# Editing a minibinder against an RQC-minor-1 family DNA-binding protein

Target, from Paenibacillus: MKKRIKPLPDPELRAILRAADDIIAEGGRTLLSKILKGSKERKLLELGLDRNPSYGYYKDLTLEQIMDKVDHMIRTGFLETELNGKLPTIIFTPRGWAIERERRAEEFVQEWDRWLENNVTPLNMEYLKDGIGA

Starting binder: MSVKEEAIEMLKKPIKKMPKAQRELAKFLLEIVENIEEITLKDQIFFKKMMLKIMIAEGDSIKKILEEIQEYAKK

Here is the predicted structure of the unmutated complex.
């Protein structure tokens, strides 16, 4: 039976989940901590991770303190590690996904709808509206 | 890039980020899409609807979503 420990405060919890979002199944605890630190490491910048909304959220903390926050997210069941070969990566648990899914769904719908509009000319849109009704 | 290839790329983006149950369901949808020779606009609307349902699914709705995809695949 796991110990009962309190989650991080909501602002921190949301910021960490938002940072993890860009590296799910591809990056580990260290990379997540560097995003939150606002690291200027070349690899992080090349991956565009400095554009993450939570980049630098913990800029005033040490990497060790940030790692402790990340480990707390794992202990409280919002994130977990998955071994894929040699490298452990961060993934969402169902509890963590329940927080992030609505934003992710909104982004998906917006992208898909823009794509549909680009595939259809004004004349095709008029025909399409009639066809959908059937 | 073809319309089908573009749809596949957009469907792939959220799959790896979901928990296992939703991810497996989304992979099933993707396999069906990959096997369709040519997708229609009705197909594109269906794919959007199903992926959205998968992403926001709660535990007891997974079976219903699976059944809906299976019925689509029989066409």
């Amino acid at each position: 039976m796991k110990k009962r420990i309190k989650p991080l405060p909501d602002p921190e919890l949301r910021a960490i989940l938002r940072a993890a979002d860009d590296i799910i199944a591809e990056g580990g605890r260290t990379l997540l901590s560097k995003i939150l630190k606002g690291s200027k490491e070349r690899k992080l910048l090349e991956l565009g991770l400095d554009r993450n909304p939570s980049y630098g959220y913990y800029k005033d903390l040490t990497l060790e303190q940030i790692m402790d926050k990340v480990d707390h997210m794992i202990r409280t069941g919002f994130l977990e590690t998955e071994l894929n070969g040699k490298l452990p990566t961060i993934i969402f648990t169902p509890r963590g996904w329940a927080i992030e899914r609505e934003r992710r769904a909104e982004e998906f719908v917006q992208e898909w709808d823009r794509w549909l509009e680009n595939n259809v000319t004004p004349l095709n849109m008029e025909y399409l509206k009639d066809g959908i009704g059937a | 890039m073809s319309v089908k290839e573009e749809a596949i790329e957009m469907l792939k983006k959220p799959i790896k980020k979901m928990p296992k149950a939703q991810r497996e369901l989304a992979k099933f949808l993707l396999e069906i899409v990959e096997n369709i020779e040519e997708i229609t606009l009705k197909d594109q609307i269906f794919f959007k609807k199903m992926m959205l349902k998968i992403m926001i699914a709660e535990g007891d709705s997974i079976k219903k979503i699976l059944e809906e995809i299976q019925e689509y695949a029989k066409k």

The site was a mostly helical surface of the target, with Trp97, Phe108, Trp112 and Trp115 lying among charged residues such as Arg101, Arg104 and Glu111. The 75-residue binder met it with helix 1, helix 3 and the loop after each. Residues numbered above 75 belong to the target, and lower-numbered ones to the binder unless stated otherwise.

All structures and binding effects here were computed, not measured, and may be mistaken. Each variant was built from and compared with the reference, the best design up to that point.

## Helices 1 and 3 along the aromatic face

The first variant was K16L/P19G/F47I/L52G. Lys16 had formed a salt bridge with target Glu26, Pro19 had rested on Pro94 and Trp97, Phe47 on Trp112, and Leu52 on Ala105 and Val109. With these edits, predicted binding fell sharply. No reliable pose emerged, but the glycines may have cost both packing and rigidity.

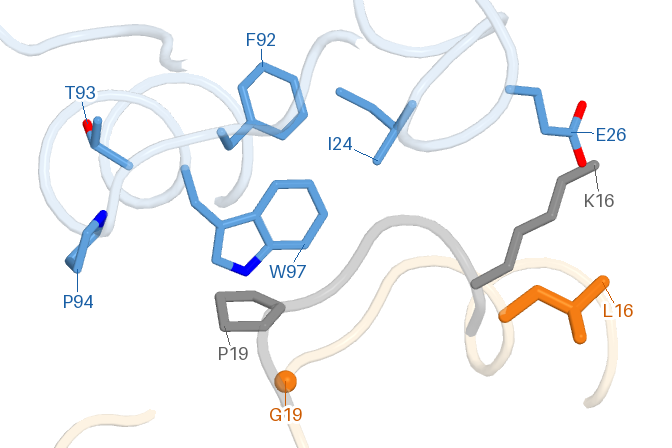
P19G and K16L near target Glu26, Pro94 and Trp97, with old side chains gray, new ones orange and target residues blue. Throughout, dashed lines are the polar contacts of just the one model drawn; the text follows the consensus of the predictions, so the two can differ.

In M10V/R23V/I45L/E58Q, Met10 had lain against Glu111, Trp112 and Trp115, and Glu58 had paired with Arg101. Arg23 had grazed Glu82, while Ile45 had no lasting contact. Recognition was expected to deteriorate. The placement was uncertain, though valine has less reach than methionine and glutamine cannot form a salt bridge.

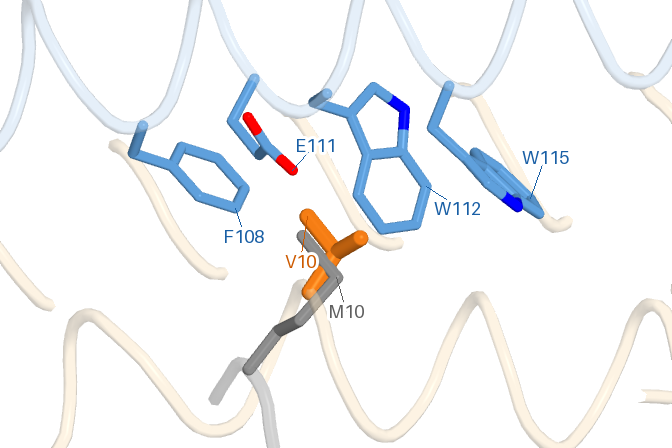
M10V beside target Phe108, Glu111, Trp112 and Trp115.

A7S/L41F/K48L/M55Q altered Ala7, on Trp115, and Leu41, just brushing Leu116. Lys48 had covered Val109 and Trp112 and paired with Asp113. Met55 had packed against Trp97, Arg104, Ala105 and Phe108, with a backbone hydrogen bond to Trp97. Modelled binding was far worse than the reference's. Without a dependable pose, the lost charge pair and the polar groups at greasy contacts were only suspects.

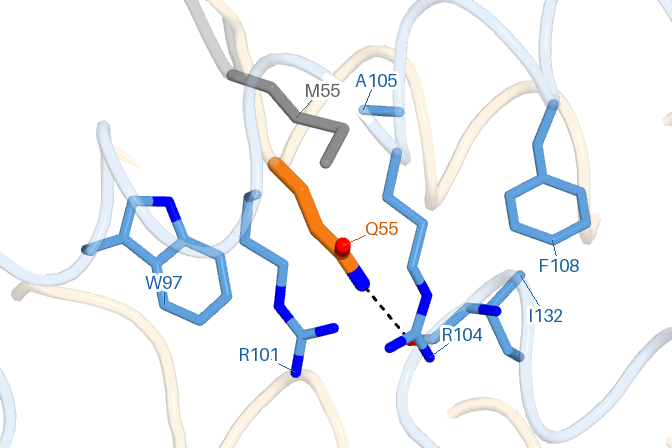
M55Q among target Trp97, Arg104, Ala105 and Phe108.

P14D/L52A/M55F/I56S changed Leu52 and Met55 again, along with Pro14, which had skimmed Phe108, and Ile56, which had a backbone hydrogen bond to Arg101. The set was predicted to weaken binding. Asp14 gained a salt bridge to Arg104 and Phe55 kept methionine's packing partners, but the backbone bonds at 55 and 56 disappeared and Ala52 hardly reached Val109. A looser grip by helix 3 probably outweighed the new charge pair.

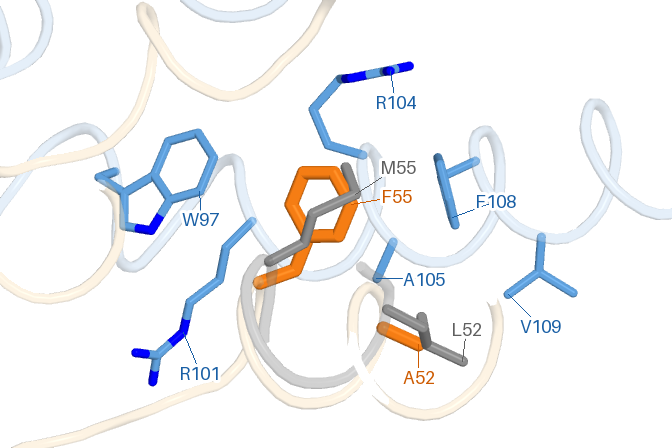
M55F and L52A facing target Trp97, Ala105, Phe108 and Val109.

E6W/M51V replaced Glu6, which had packed on and hydrogen-bonded to Trp115, and Met51, which had touched Phe108. The pair seemed to hurt predicted binding badly. No trustworthy pose showed why, although valine may have been too short to reach Phe108.

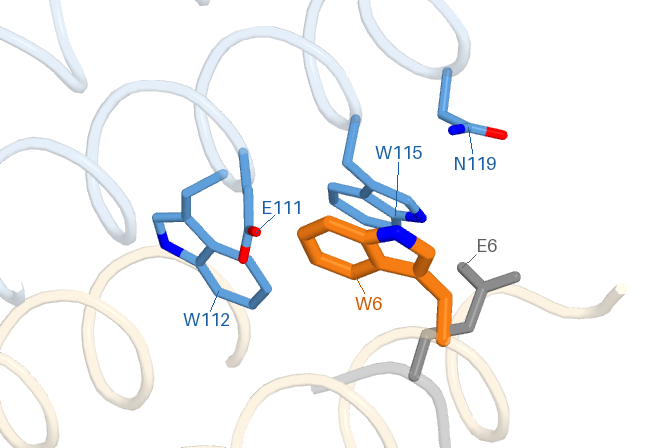
E6W beside target Trp115 and Asn119.

## The Trp97 and Arg104 patch and its surroundings

In K17V/E34K, Lys17 had hydrogen-bonded to the backbone of target Asp21 and leaned on target Ile24 and Arg104, close to the arginine's positive charge. Glu34 had no steady partner. With this pair, predicted binding improved, and the variant became the reference. Val17 packed against target Ile24, Trp97 and Arg104, while Lys34 stayed out of contact. Trading charge repulsion for a compact nonpolar contact was the likely benefit, though K17V was never tested alone.

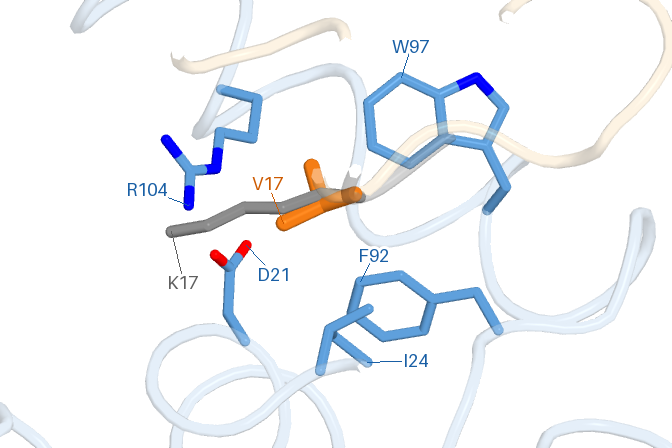
K17V among target Asp21, Ile24, Trp97 and Arg104.

E6L/Q22L/L41V/M55Y edited Glu6 on Trp115, Met55 on Trp97, Ala105 and Phe108, and two glancing contacts, Gln22 with Trp97 and Leu41 with Leu116. Recognition was expected to deteriorate greatly. Leu22 packed on Trp97 and Tyr55 added Arg104, but the hydrogen bonds at 6 and 55 were lost, Val41 lost touch, and Leu11 left Phe108. An aromatic ring at 55 may have been too bulky to let the helices settle.

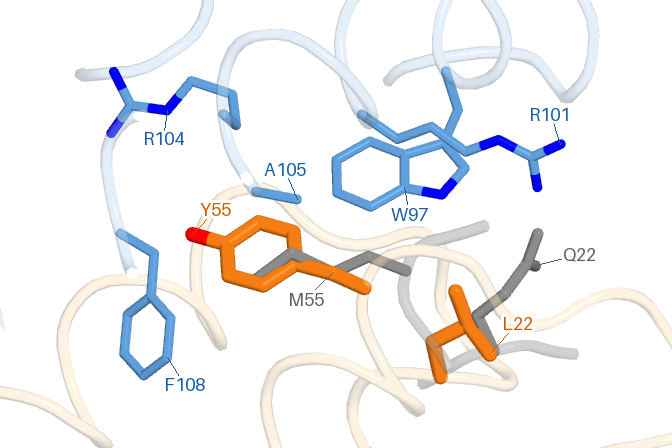
M55Y and Q22L near target Trp97, Arg104 and Phe108.

A7L/M10Q/V17K/Q44L changed Ala7 on Trp115, Met10 on Glu111 and two tryptophans, and Val17 in its patch. Gln44 had touched Trp115 and Leu116, with a backbone hydrogen bond to Trp112. Computed binding was far below the reference's. Leu7 and Leu44 each packed on Trp112 and Trp115, but Gln10 kept only Trp115, Lys17 kept only Arg104, and Phe47 left Trp112. Lost nonpolar coverage plausibly contributed.

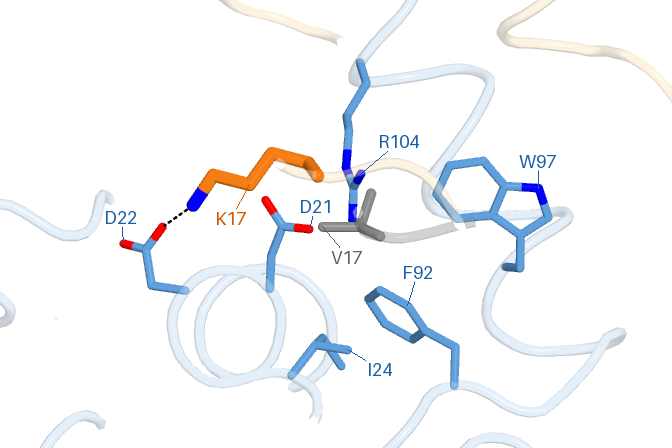
V17K near target Ile24, Trp97 and Arg104.

A7L/P19S edited Ala7 on Trp115 and Pro19 on Trp97. It was predicted to weaken binding severely. Ser19 still touched Trp97 and Leu7 added Trp112, yet Gln44 lost its backbone bond and its contact with Leu116. Leucine may have crowded that corner, or the loop may have missed proline's stiffness.

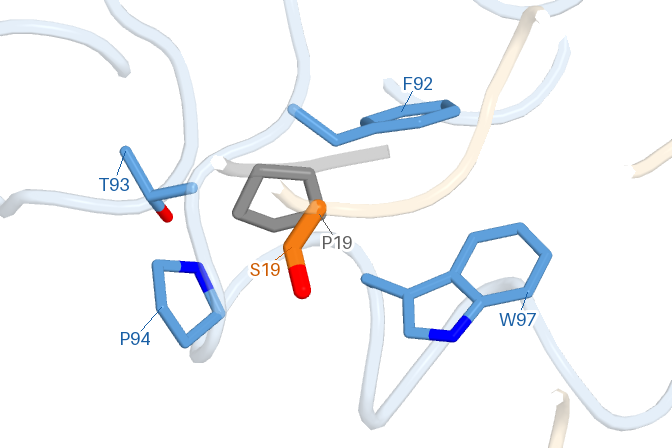
P19S beside target Pro94 and Trp97.

## Around Phe108 and Arg101

In L11N/I56V, Leu11 had packed on Phe108 and Trp112, and Ile56 had held Arg101 through packing and a backbone hydrogen bond. The edits appeared very damaging to predicted binding. The model found no convincing pose, but a polar amide would be expected to replace leucine poorly against two aromatic rings.

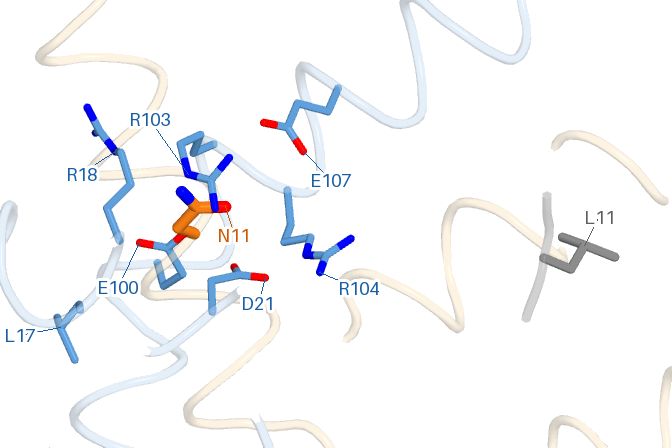
L11N, with the variant laid onto the reference's pose, shown with target Asp21, Arg103, Arg104 and Glu107.

M10I/Q44L/M55I/I56Y involved Met10 and Gln44 by Trp112 and Trp115, Met55 on Trp97, Ala105 and Phe108, and Ile56 on Arg101. With these edits, predicted binding improved, and all four entered the reference. Ile10 added Phe108 to methionine's contacts, and Leu44 packed on Trp112, Trp115 and Leu116. Ile55 kept the backbone bond to Trp97 and packed on Arg101, Ala105 and Phe108, while Tyr56 lay against Arg101 and Ala105. Broader nonpolar packing probably repaid the backbone bonds lost at 44 and 56. No single edit could be credited, and Q44L had also appeared in a much poorer variant.

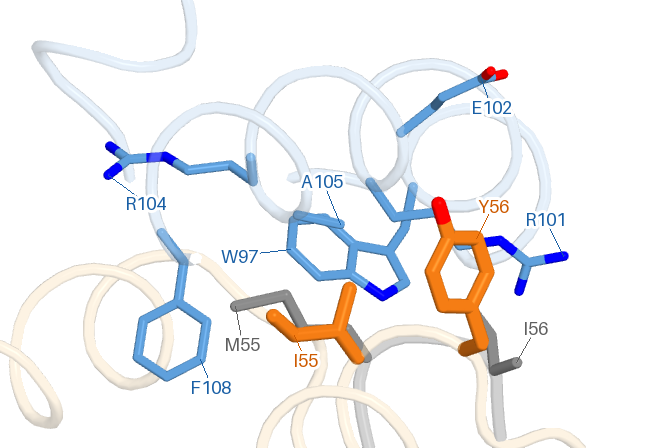
M55I and I56Y by target Trp97, Arg101, Ala105 and Phe108.

## The loops and the edges of the site

In V17I/E58D, Val17 had sat against target Ile24, Trp97 and Arg104, and Glu58 had paired with Arg101. Recognition was expected to worsen. Ile17 kept valine's partners and added target Asp21, whereas Asp58 made no lasting contact. Aspartate, one carbon shorter, probably could not reach Arg101.

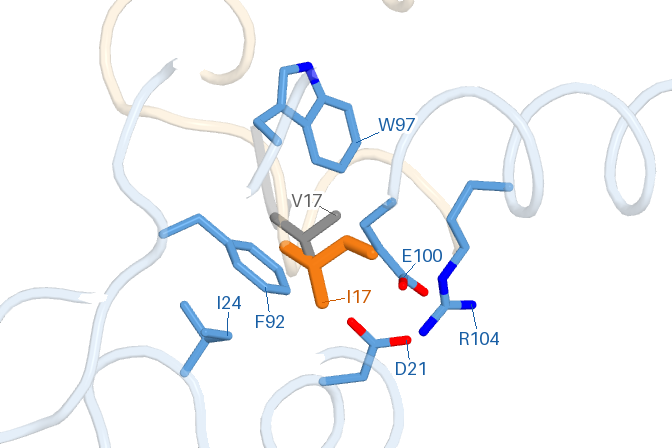
V17I among target Asp21, Ile24, Trp97 and Arg104.

A7V/V17G/Q22H/I55L changed Ala7 on Trp112 and Trp115, Val17 in its patch, Gln22 at the fringe of Trp97, and Ile55 on Arg101, Ala105 and Phe108. Modelled binding was much worse than the reference's. Val7 and His22 kept the old contacts, but Gly17 offered only a backbone hydrogen bond to Phe92, and Leu55 exchanged Arg101 and Phe108 for Trp97. New backbone bonds from Pro14 and Lys16 to Arg104 apparently did not make up for the lost packing.

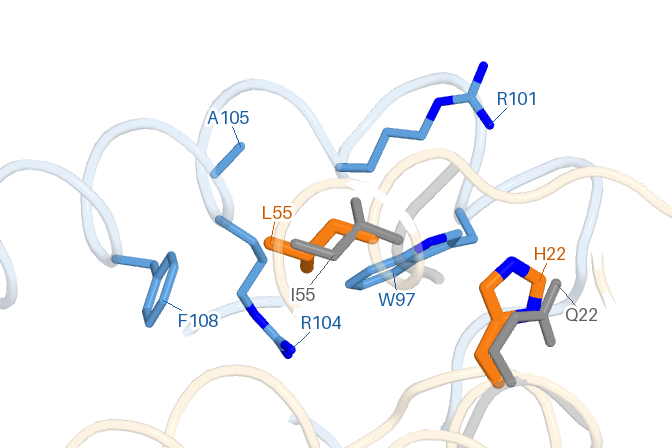
I55L and Q22H near target Trp97, Arg101 and Phe108.

V3W/K13N/K16Y/Q22W replaced Val3 on Trp115, Gln22 near Trp97, and the lysines paired with Glu111 and target Glu26. It was predicted to weaken binding greatly. The pose was unresolved, though giving up those salt bridges while adding bulky rings was a plausible cause.

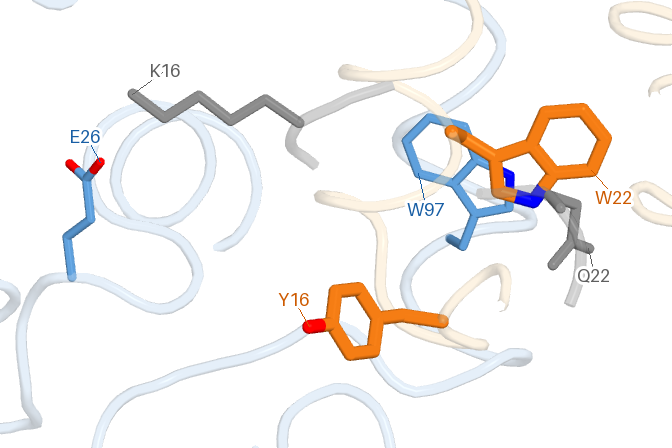
Q22W and K16Y with target Glu26 and Trp97, the variant laid onto the reference's pose.

V17F/M18S altered two residues that had both packed on Trp97, with Val17 also touching target Ile24 and Arg104. It seemed to harm predicted binding severely. No credible pose was found, but phenylalanine may have overfilled the patch while serine left Trp97 less covered.

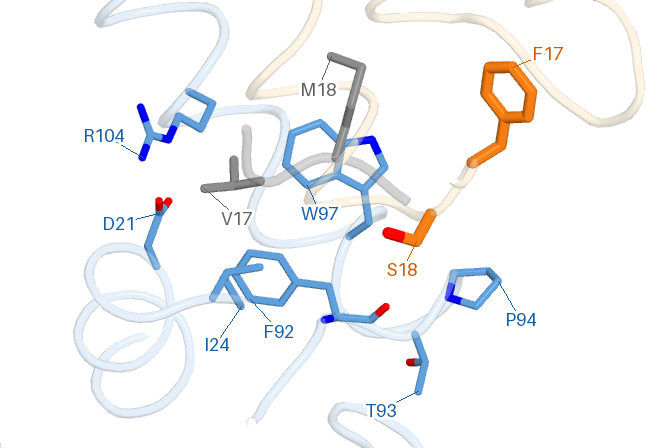
V17F and M18S near target Ile24, Trp97 and Arg104, the variant laid onto the reference's pose.

In K13Y/L41F/L52E/E58D, Lys13 had paired with Glu111 and Glu58 with Arg101. Leu41 had rested on Leu116, and Leu52 on Ala105, Phe108 and Val109. With these edits, predicted binding declined. Tyr13 hydrogen-bonded to Arg104 and Glu107, and Phe41 added Leu128, but both salt bridges vanished. Glu52 also lost Ala105 and put a charge against nonpolar residues, probably a further cost.

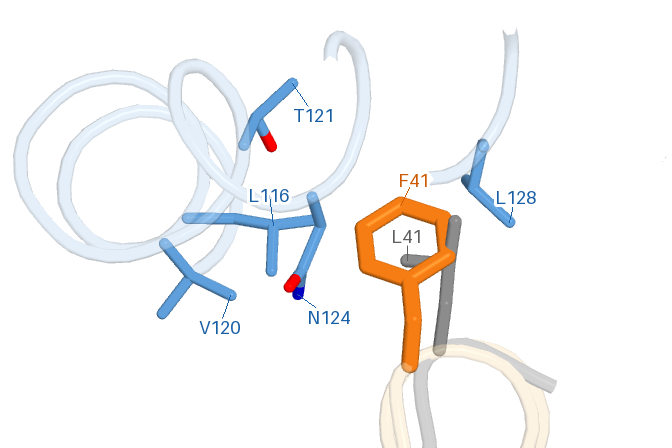
L41F near target Leu116, Val120 and Leu128.

## What this target wants

The best design carried M10I/K17V/E34K/Q44L/M55I/I56Y. It had a confidently modelled interface and was predicted to bind far better than the starting design.

Its sequence: MSVKEEAIEILKKPIKVMPKAQRELAKFLLEIVKNIEEITLKDLIFFKKMMLKIIYAEGDSIKKILEEIQEYAKK

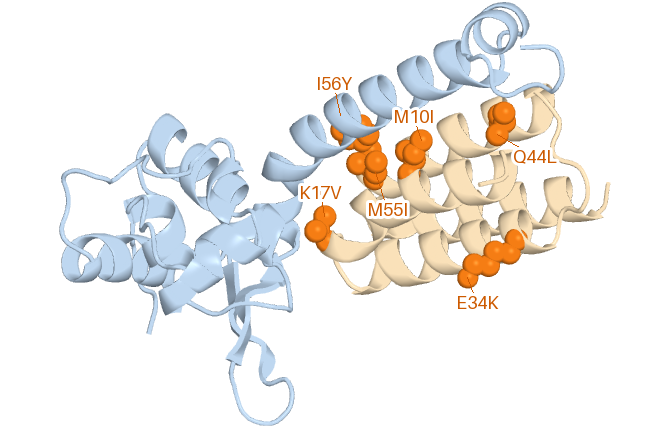
The final complex, target pale blue and binder pale orange, with side chains that differ from the start as orange spheres.

Because edits always came in groups, these preferences are inferences. The predictions favored continuous nonpolar cover over Phe108, Trp112 and Trp115, supplied by Ile10, Leu11, Leu44, Phe47, Met51 and Leu52, with a small alanine at 7. Near Trp97 and Arg104 they favored a compact, uncharged valine at 17, beside Met18 and Pro19. Isoleucine at 55 and tyrosine at 56 suited the surface around Arg101 and Ala105.

At the rim, the predictions favored keeping Glu6 on Trp115 and the salt bridges from Lys13 to Glu111, Lys16 to target Glu26, Lys48 to Asp113 and Glu58 to Arg101. They argued against polar residues at 10, 11 or 52, aromatic rings at 17 or 55, glycine at contact positions, a positive charge beside Arg104, and a shorter acid at 58.